The target is a protein from Pseudotabrizicola that contains the C-terminal domain of the chromosomal replication initiator DnaA. The sequence used here may be just one domain of it.

Target sequence: MRLPPSMKETRPAQEVIDAFLSLRQASADLIITSRISIRPVVRVRHELMWLLRDLTHLTLSGIGQLVGGRDETTVRYGIDQVSDRIAQDDGYRREVQYLRRSILTGASSGMMPDLCLTAVRSVLANGDLSDAEARKAALQLTEARHG

The starting design is a 68-residue helical minibinder: DDIEELARLSDADFAALAHHFGPVTIAFARELIRLYRHHRRHHHHPFPIDPDERRAVRRILRVYRALQ

Predicted complex (target, then binder):
Amino acid sequence: MRLPPSMKETRPAQEVIDAFLSLRQASADLIITSRISIRPVVRVRHELMWLLRDLTHLTLSGIGQLVGGRDETTVRYGIDQVSDRIAQDDGYRREVQYLRRSILTGASSGMMPDLCLTAVRSVLANGDLSDAEARKAALQLTEARHG
Amino acid sequence: DDIEELARLSDADFAALAHHFGPVTIAFARELIRLYRHHRRHHHHPFPIDPDERRAVRRILRVYRALQ
Repeated sequence: MRLPPSMKETRPAQEVIDAFLSLRQASADLIITSRISIRPVVRVRHELMWLLRDLTHLTLSGIGQLVGGRDETTVRYGIDQVSDRIAQDDGYRREVQYLRRSILTGASSGMMPDLCLTAVRSVLANGDLSDAEARKAALQLTEARHG
Repeated sequence: DDIEELARLSDADFAALAHHFGPVTIAFARELIRLYRHHRRHHHHPFPIDPDERRAVRRILRVYRALQ
């Protein structure tokens, strides 16, 4: 059973995404954009869905939108897979709680303002840009923050 | 062809690649190789690989080839 909204600690959704990818040392392209269904990738993607459900007020549909345009049924399945594993594996439960606490406390090293980091990751995750175009756009966003 | 090349990489090659790719990418590559080897032993048709998997393999091999 979820905690009441008034008792739930939350973070902006993009902050959860960015911190999670940093903690898992995974790329947005692999986890969010790609449709790769190979087990190591899928399990990490499901973890992100679970953390978004736990740390934001997003609907399942809203989570799917942020995780590569996936439908609500896919999101529900992924969240259930993680919940089931947490219930069955105490070591995994502790690992997920560590990720959750790290995101909530903002203990990730190299924290940047959420807006700037979010914009950079959105540009890098864009499949229509070349690597050079993506790097240039990301640098411009970073420089605008300083100017 | 690219999956054949990926499957020939040694543990040392993957250790070098780990300096350039995160552990999820390395785990993806190793699992894909395992599935490929299983498929080769049990089936006569080509290994099914989707476009996203193909692109990821190509990215990994580009770095591998540059390290040679």

The target site combines nonpolar side chains (L30, I36, I38, P40, V41 and V44) with polar neighbors such as Q25, D29, S34 and R35. The binder meets it with its third and fourth helices.

All structures here are predicted, and every verdict comes from scoring a modelled interface, with nothing measured. Each design is compared with the reference, the best design so far, which is initially the starting sequence. Changes are always in the binder, and the residues they contact belong to the target.

The first design makes two changes in helix 3: F to Y at position 28 and E to F at position 31. F28 rests against the target's I36, I38 and V41, and E31 against I38 and P40. By the score, the result is far inferior, with no reliable predicted placement. Tyrosine may push a hydroxyl into a greasy patch, though either change could be responsible.

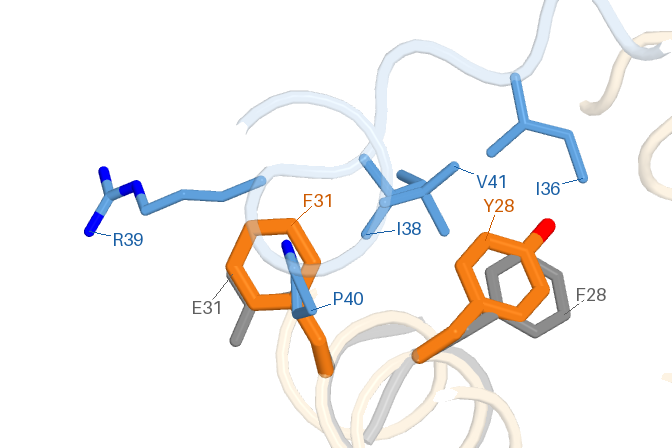
F to Y at 28 and E to F at 31, overlaid on the reference pose near I36, I38 and P40, with old side chains gray, new ones orange and target residues blue. The close-ups each come from a single predicted structure, whose polar contacts are dashed; the text follows the consensus of the predictions, so the two can differ.

Next come P to T at position 23, E to L at 31 and D to E at 52. P23 touches the target's Q25, and E31 lies on I38 and P40. D52 sits against S34 and I36 and hydrogen bonds to the backbone of R35. This design scores as far inferior, and its docking is uncertain. Glutamate keeps the charge, but its extra length might misplace that backbone bond.

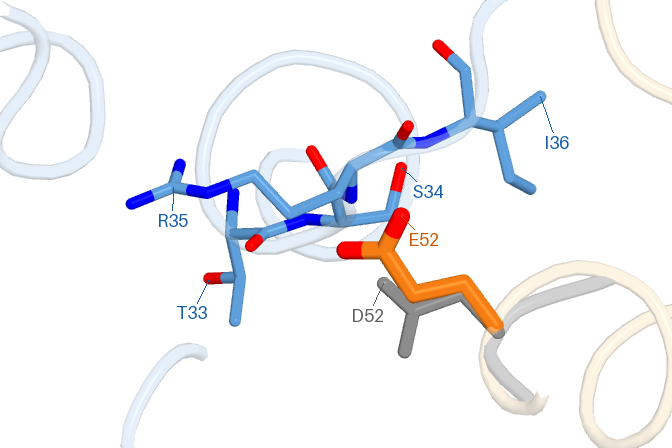
D to E at 52, overlaid on the reference pose near the target's S34, R35 and I36.

A to F at position 27 and E to G at 31 both alter residues that touch the target's P40. The pair is far inferior, leaving no dependable complex. Phenylalanine may crowd P40, while glycine removes a contacting side chain and tends to loosen a helix.

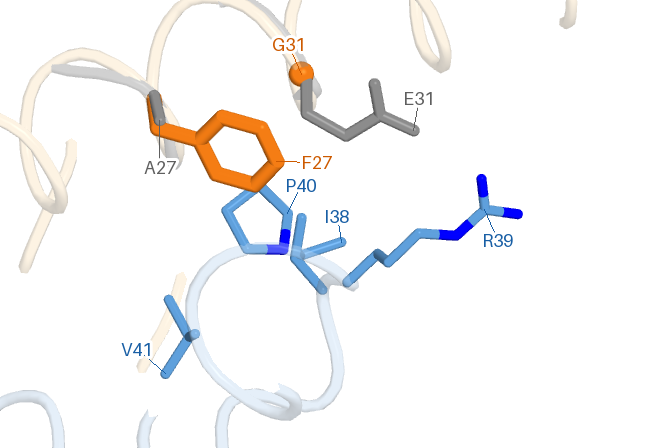
A to F at 27 and E to G at 31, overlaid on the reference pose by the target's I38 and P40.

Another design combines T to Y at position 25, D to V at 52 and E to F at 53. T25 grazes the target's L30, D52 holds the R35 backbone, and E53 leans on I36 and I38. The score is far inferior and the pose unresolved. One possible cause is that valine's side chain cannot hydrogen bond.

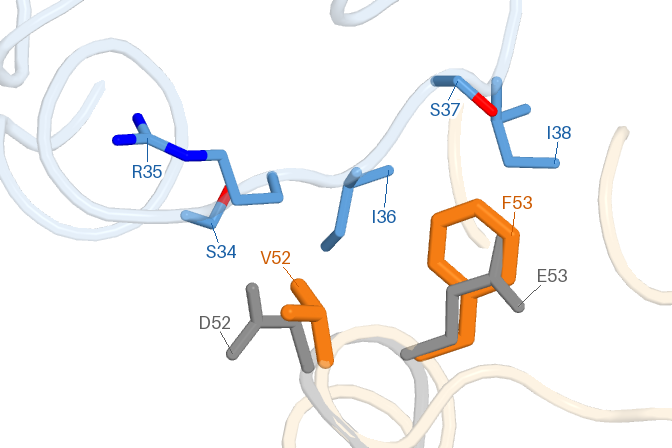
D to V at 52 and E to F at 53, overlaid on the reference pose near the target's R35, I36 and I38.

I to L at position 3 and A to R at 18 alter residues without steady target contact. They come with G to S at 22, a loop residue that brushes the target's Q25. The design proves far inferior, with no trustworthy pose. Contacts do not explain this, though the turn into helix 3 may need glycine's flexibility.

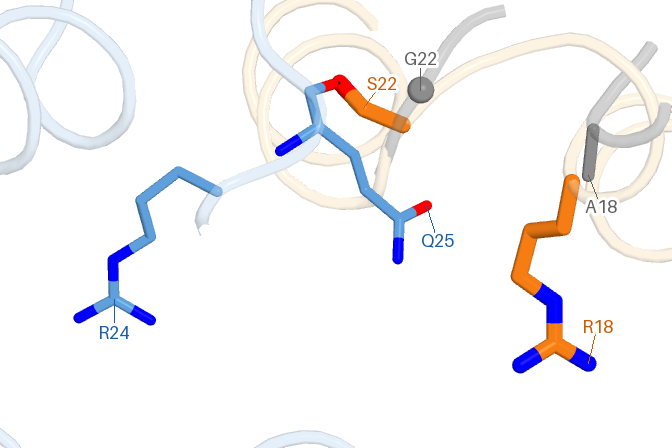
G to S at 22 and A to R at 18, with the target's R24 and Q25.

The next changes are L to I at position 32, D to N at 52 and R to L at 59. L32 just reaches the target's I38, D52 bonds to the R35 backbone, and R59 forms a salt bridge with D29. This set is far inferior by the score and cannot be placed with confidence. Leucine cannot make the salt bridge, and neutral asparagine may be a poorer backbone partner than aspartate.

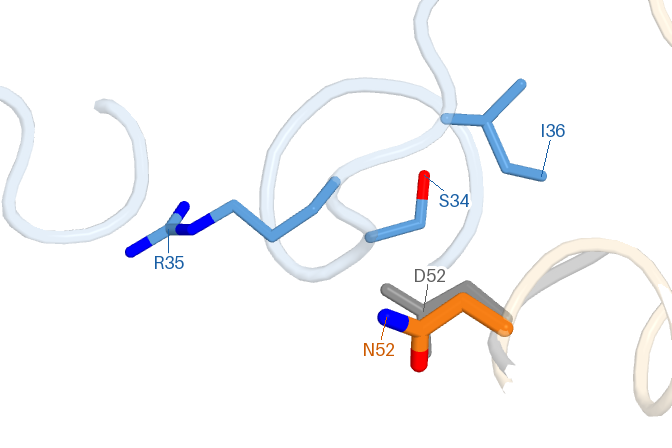
D to N at 52, overlaid on the reference pose beside the target's S34, R35 and I36.

A to L at position 27 enlarges a residue lying on the target's P40, while R to H at 62 replaces one with no steady contact. The outcome is inferior. L27 still meets P40, and H62 stays clear of the target. Since phenylalanine at 27 also appears in an inferior design, room there may be limited.

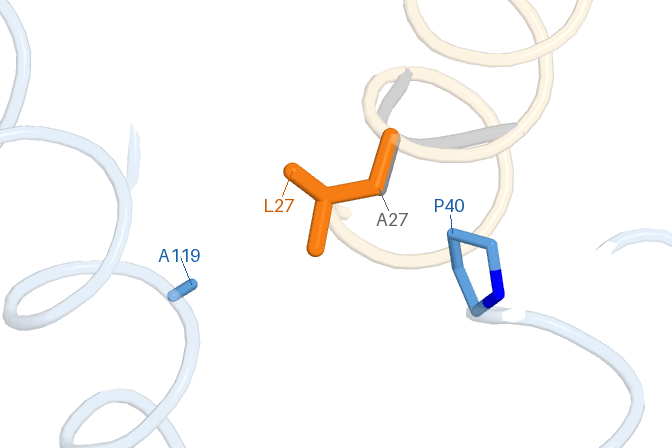
A to L at 27 near the target's P40 and A119, with the old binder overlaid on the new pose.

G to E at position 22, L to Y at 32 and D to P at 52 follow. G22 and L32 lightly touch the target's Q25 and I38, respectively, and D52 bonds to the R35 backbone. The combination scores as far inferior, without a credible pose. Proline gives up that bond and could disturb helix 4, and the loop again loses its glycine.

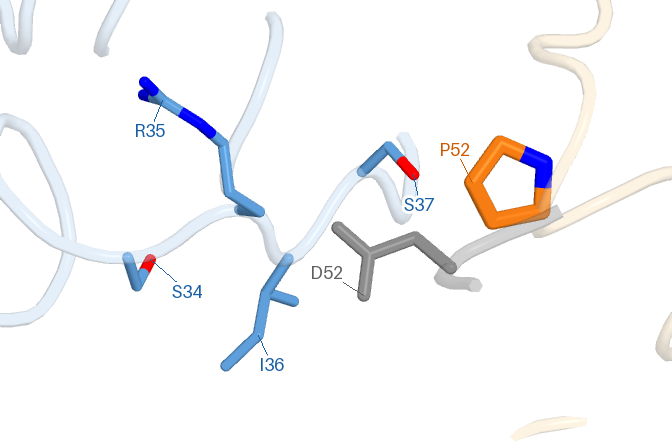
D to P at 52, with the target's S34, R35 and I36.

L to I at position 32 returns, now with D to E at 50. The old residues only skim the target's I38 and R35, respectively. By the score, this design is inferior. The pose shifts, I32 settles against I38, and E50 has no steady partner. Closer contact at one spot apparently does not guarantee a better interface overall.

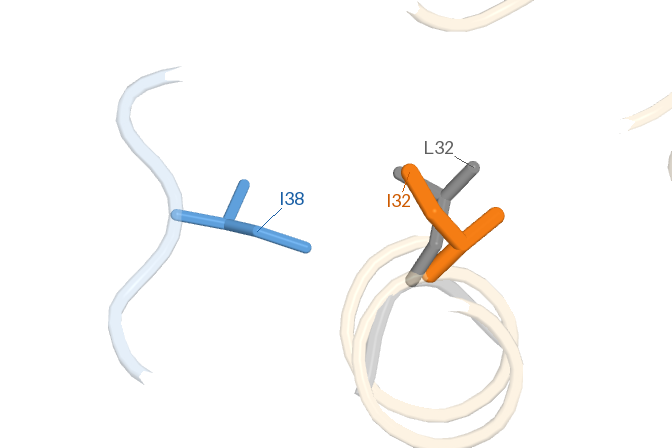
L to I at 32, beside the target's I38.

F to Y at position 28 is now paired with E to V at 53. Both original residues touch the target's I36 and I38, and F28 also reaches V41. The pair comes out far inferior, with no settled placement. A poorly accommodated hydroxyl would fit both tyrosine designs, although neither tests it alone.

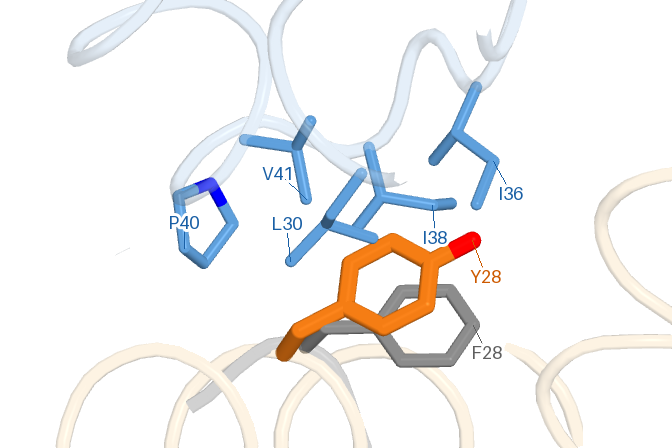
F to Y at 28, overlaid on the reference pose among the target's I36, I38 and V41.

The following design has F to I at position 28, D to I at 52 and R to H at 59. These residues contact the target's nonpolar patch, R35 backbone and D29, respectively. It is far inferior, and the prediction gives no firm pose. Isoleucine may cover less of the patch than a flat ring does, and both polar links are probably lost.

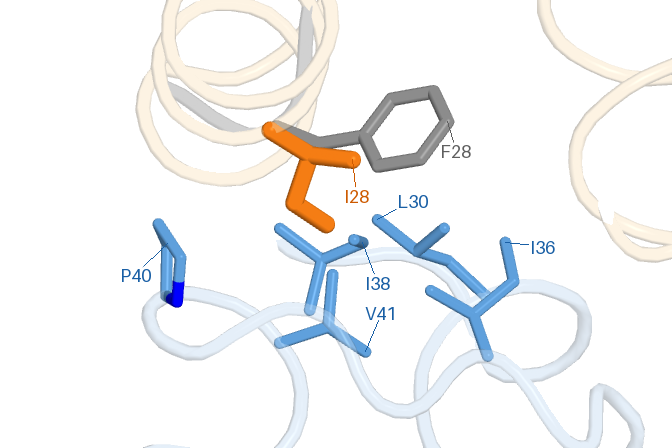
F to I at 28, overlaid on the reference pose near the target's L30, I36, I38 and V41.

H to D at position 45, A to Q at 56 and Y to H at 64 come next. Of the old residues, only A56 reaches the target, grazing I36. This design is superior by the score and becomes the reference, keeping all three changes. In a shifted pose, Q56 hydrogen bonds to the target's D29 and lies against L30, and the binder's R55 gains a salt bridge to D29. D45 and H64 make no steady contact. Glutamine's reach and polar tip plausibly suit this border between charged and greasy surface, though its effect is not isolated.

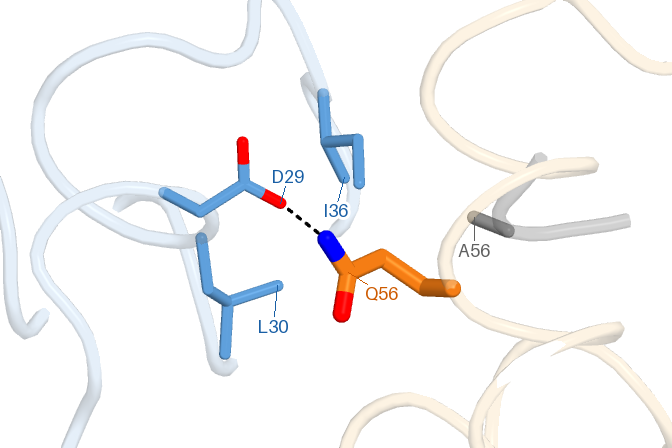
A to Q at 56, with the target's D29, L30 and I36.

On this reference, the changes are P to M at position 23, L to F at 32 and L to E at 35. P23 touches the target's Q25, L32 now rests on I38, and L35 brushes I38. The score is far inferior, with the docking left uncertain. Proline may help set the start of helix 3, and added bulk or charge may sit badly beside I38.

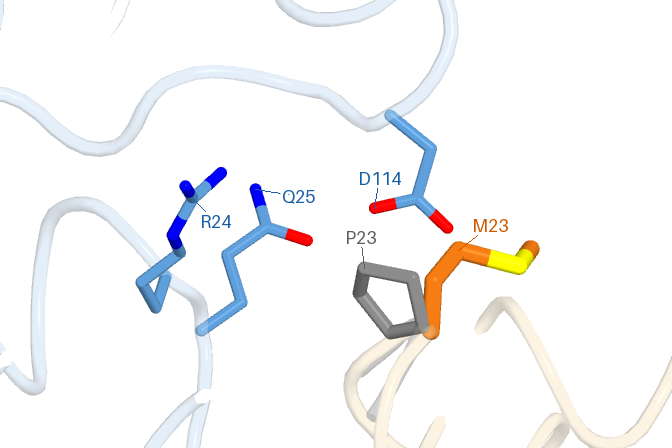
P to M at 23, overlaid on the reference pose near the target's R24 and Q25.

P to Y at position 23, V to W at 24 and L to W at 35 bring in aromatic rings. P23 meets the target's Q25, V24 nestles among A26, L30 and V44, and L35 skims I38. The result is far inferior and yields no reliable complex. Tryptophan is probably too large for the space valine fills.

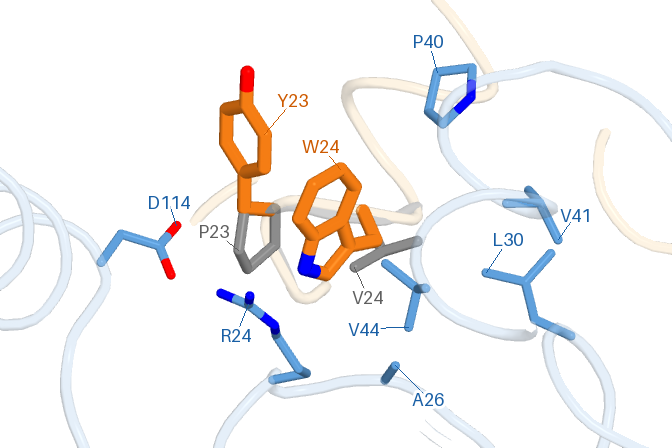
V to W at 24 and P to Y at 23, overlaid on the reference pose near the target's A26, L30 and V44.

H to R at position 19 replaces a residue with no steady contact, and T to M at 25 replaces one that just reaches the target's L30. The design is far superior, and both changes pass into the new reference. The pose shifts and M25 lies against L30, while R19 has no steady partner. Methionine's flexible, nonpolar chain likely fits leucine well, perhaps better than the rigid tyrosine tried earlier, but R19 may contribute too.

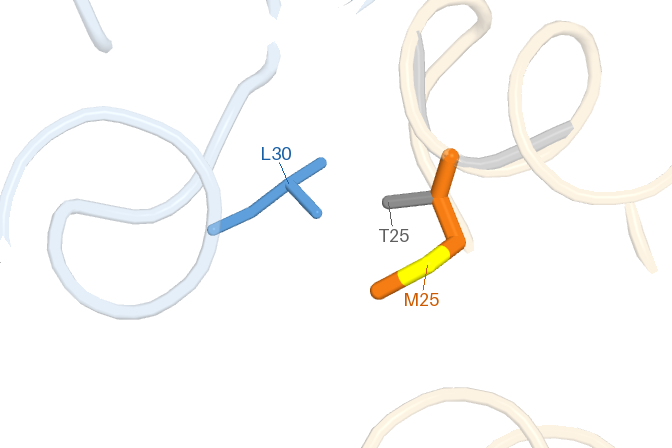
T to M at 25 beside the target's L30, with the old binder overlaid on the new pose.

Next are A to E at position 18, F to L at 21 and L to Q at 35. A18 and F21, in helix 2, lack steady target contact, and L35 grazes I38. The score marks this design as superior, so it becomes the reference with all three changes. The pose moves, L21 brushes the target's Q25, Q35 still grazes I38, and E18 has no steady contact. Such light contacts do not explain the gain.

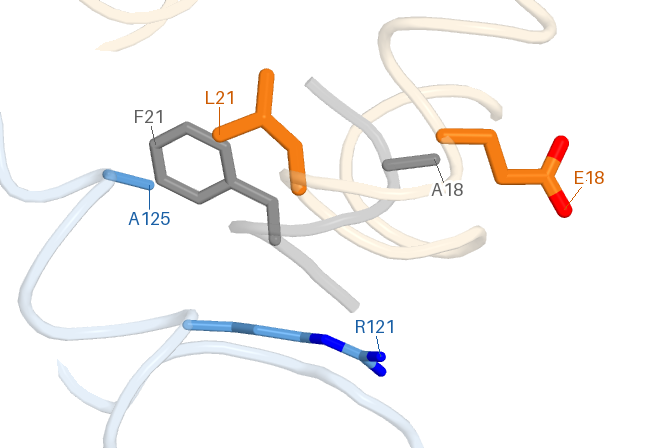
F to L at 21 and A to E at 18, with the target's R121 and A125.

R to E at position 19, R to Y at 55 and R to Q at 62 each remove an arginine. R19 has no steady partner, R55 forms a salt bridge with the target's D29, and R62 by now touches G127. This design is far inferior. In the altered pose, Y55 only skims D29, E19 and Q62 lack steady contacts, and the binder's V24 loses L30. Removing positive charge near the target's D29 and D128 is a likely cause.

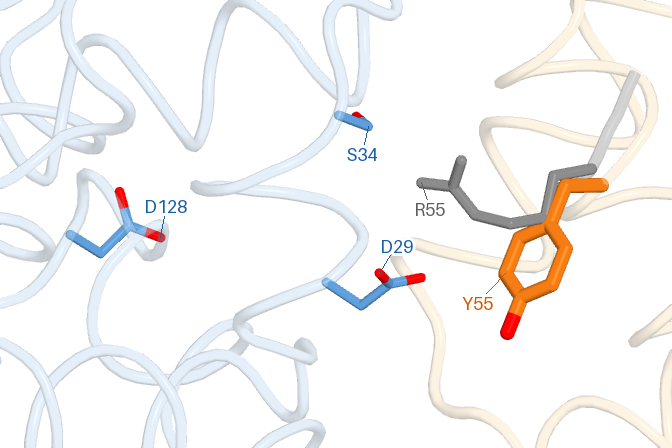
R to Y at 55, with the target's D29, S34 and D128.

E to L at position 31 is combined with E to D at 53. E31 lies on the target's I38 and P40, and E53 on I36. The pair is far inferior by the score, with no dependable pose. Aspartate may fall short of I36, and leucine lacks glutamate's charged, water-friendly tip.

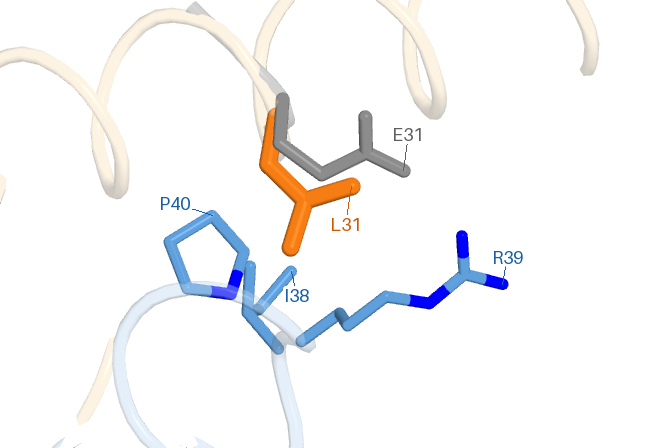
E to L at 31, overlaid on the reference pose by the target's I38, R39 and P40.

The best design overall carries E18, R19, L21, M25, Q35, D45, Q56 and H64. It is far superior to the start by the score, and its interface is confidently predicted.

Final sequence: DDIEELARLSDADFAALERHLGPVMIAFARELIRQYRHHRRHHHDPFPIDPDERRQVRRILRVHRALQ

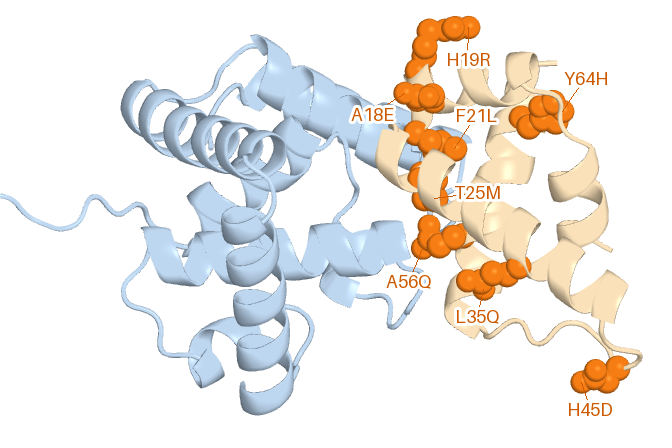
The final complex, with the target pale blue, the binder pale orange and side chains that differ from the start as orange spheres.

The predictions favor a binder whose helix 3 fits closely over the target's nonpolar patch. That means phenylalanine at 28 for I36, I38 and V41, compact valine at 24 for A26, L30 and V44, small alanine at 27 for P40, and flexible methionine at 25 for L30. Around these, the binder's G22 and P23 lead into the helix, L32 meets I38, and the long glutamates at 31 and 53 lie on I38 and I36, respectively.

On helix 4, the predictions favor polar anchors: short, charged aspartate at 52 for the target's R35 backbone, and arginines at 55 and 59 with glutamine at 56 around D29. Designs that add bulk at 24 or 27, remove those arginines, or replace the binder's G22, P23, F28, E31, D52 or E53 all score as inferior. Because changes always come in groups, these preferences are inferences about predicted binding.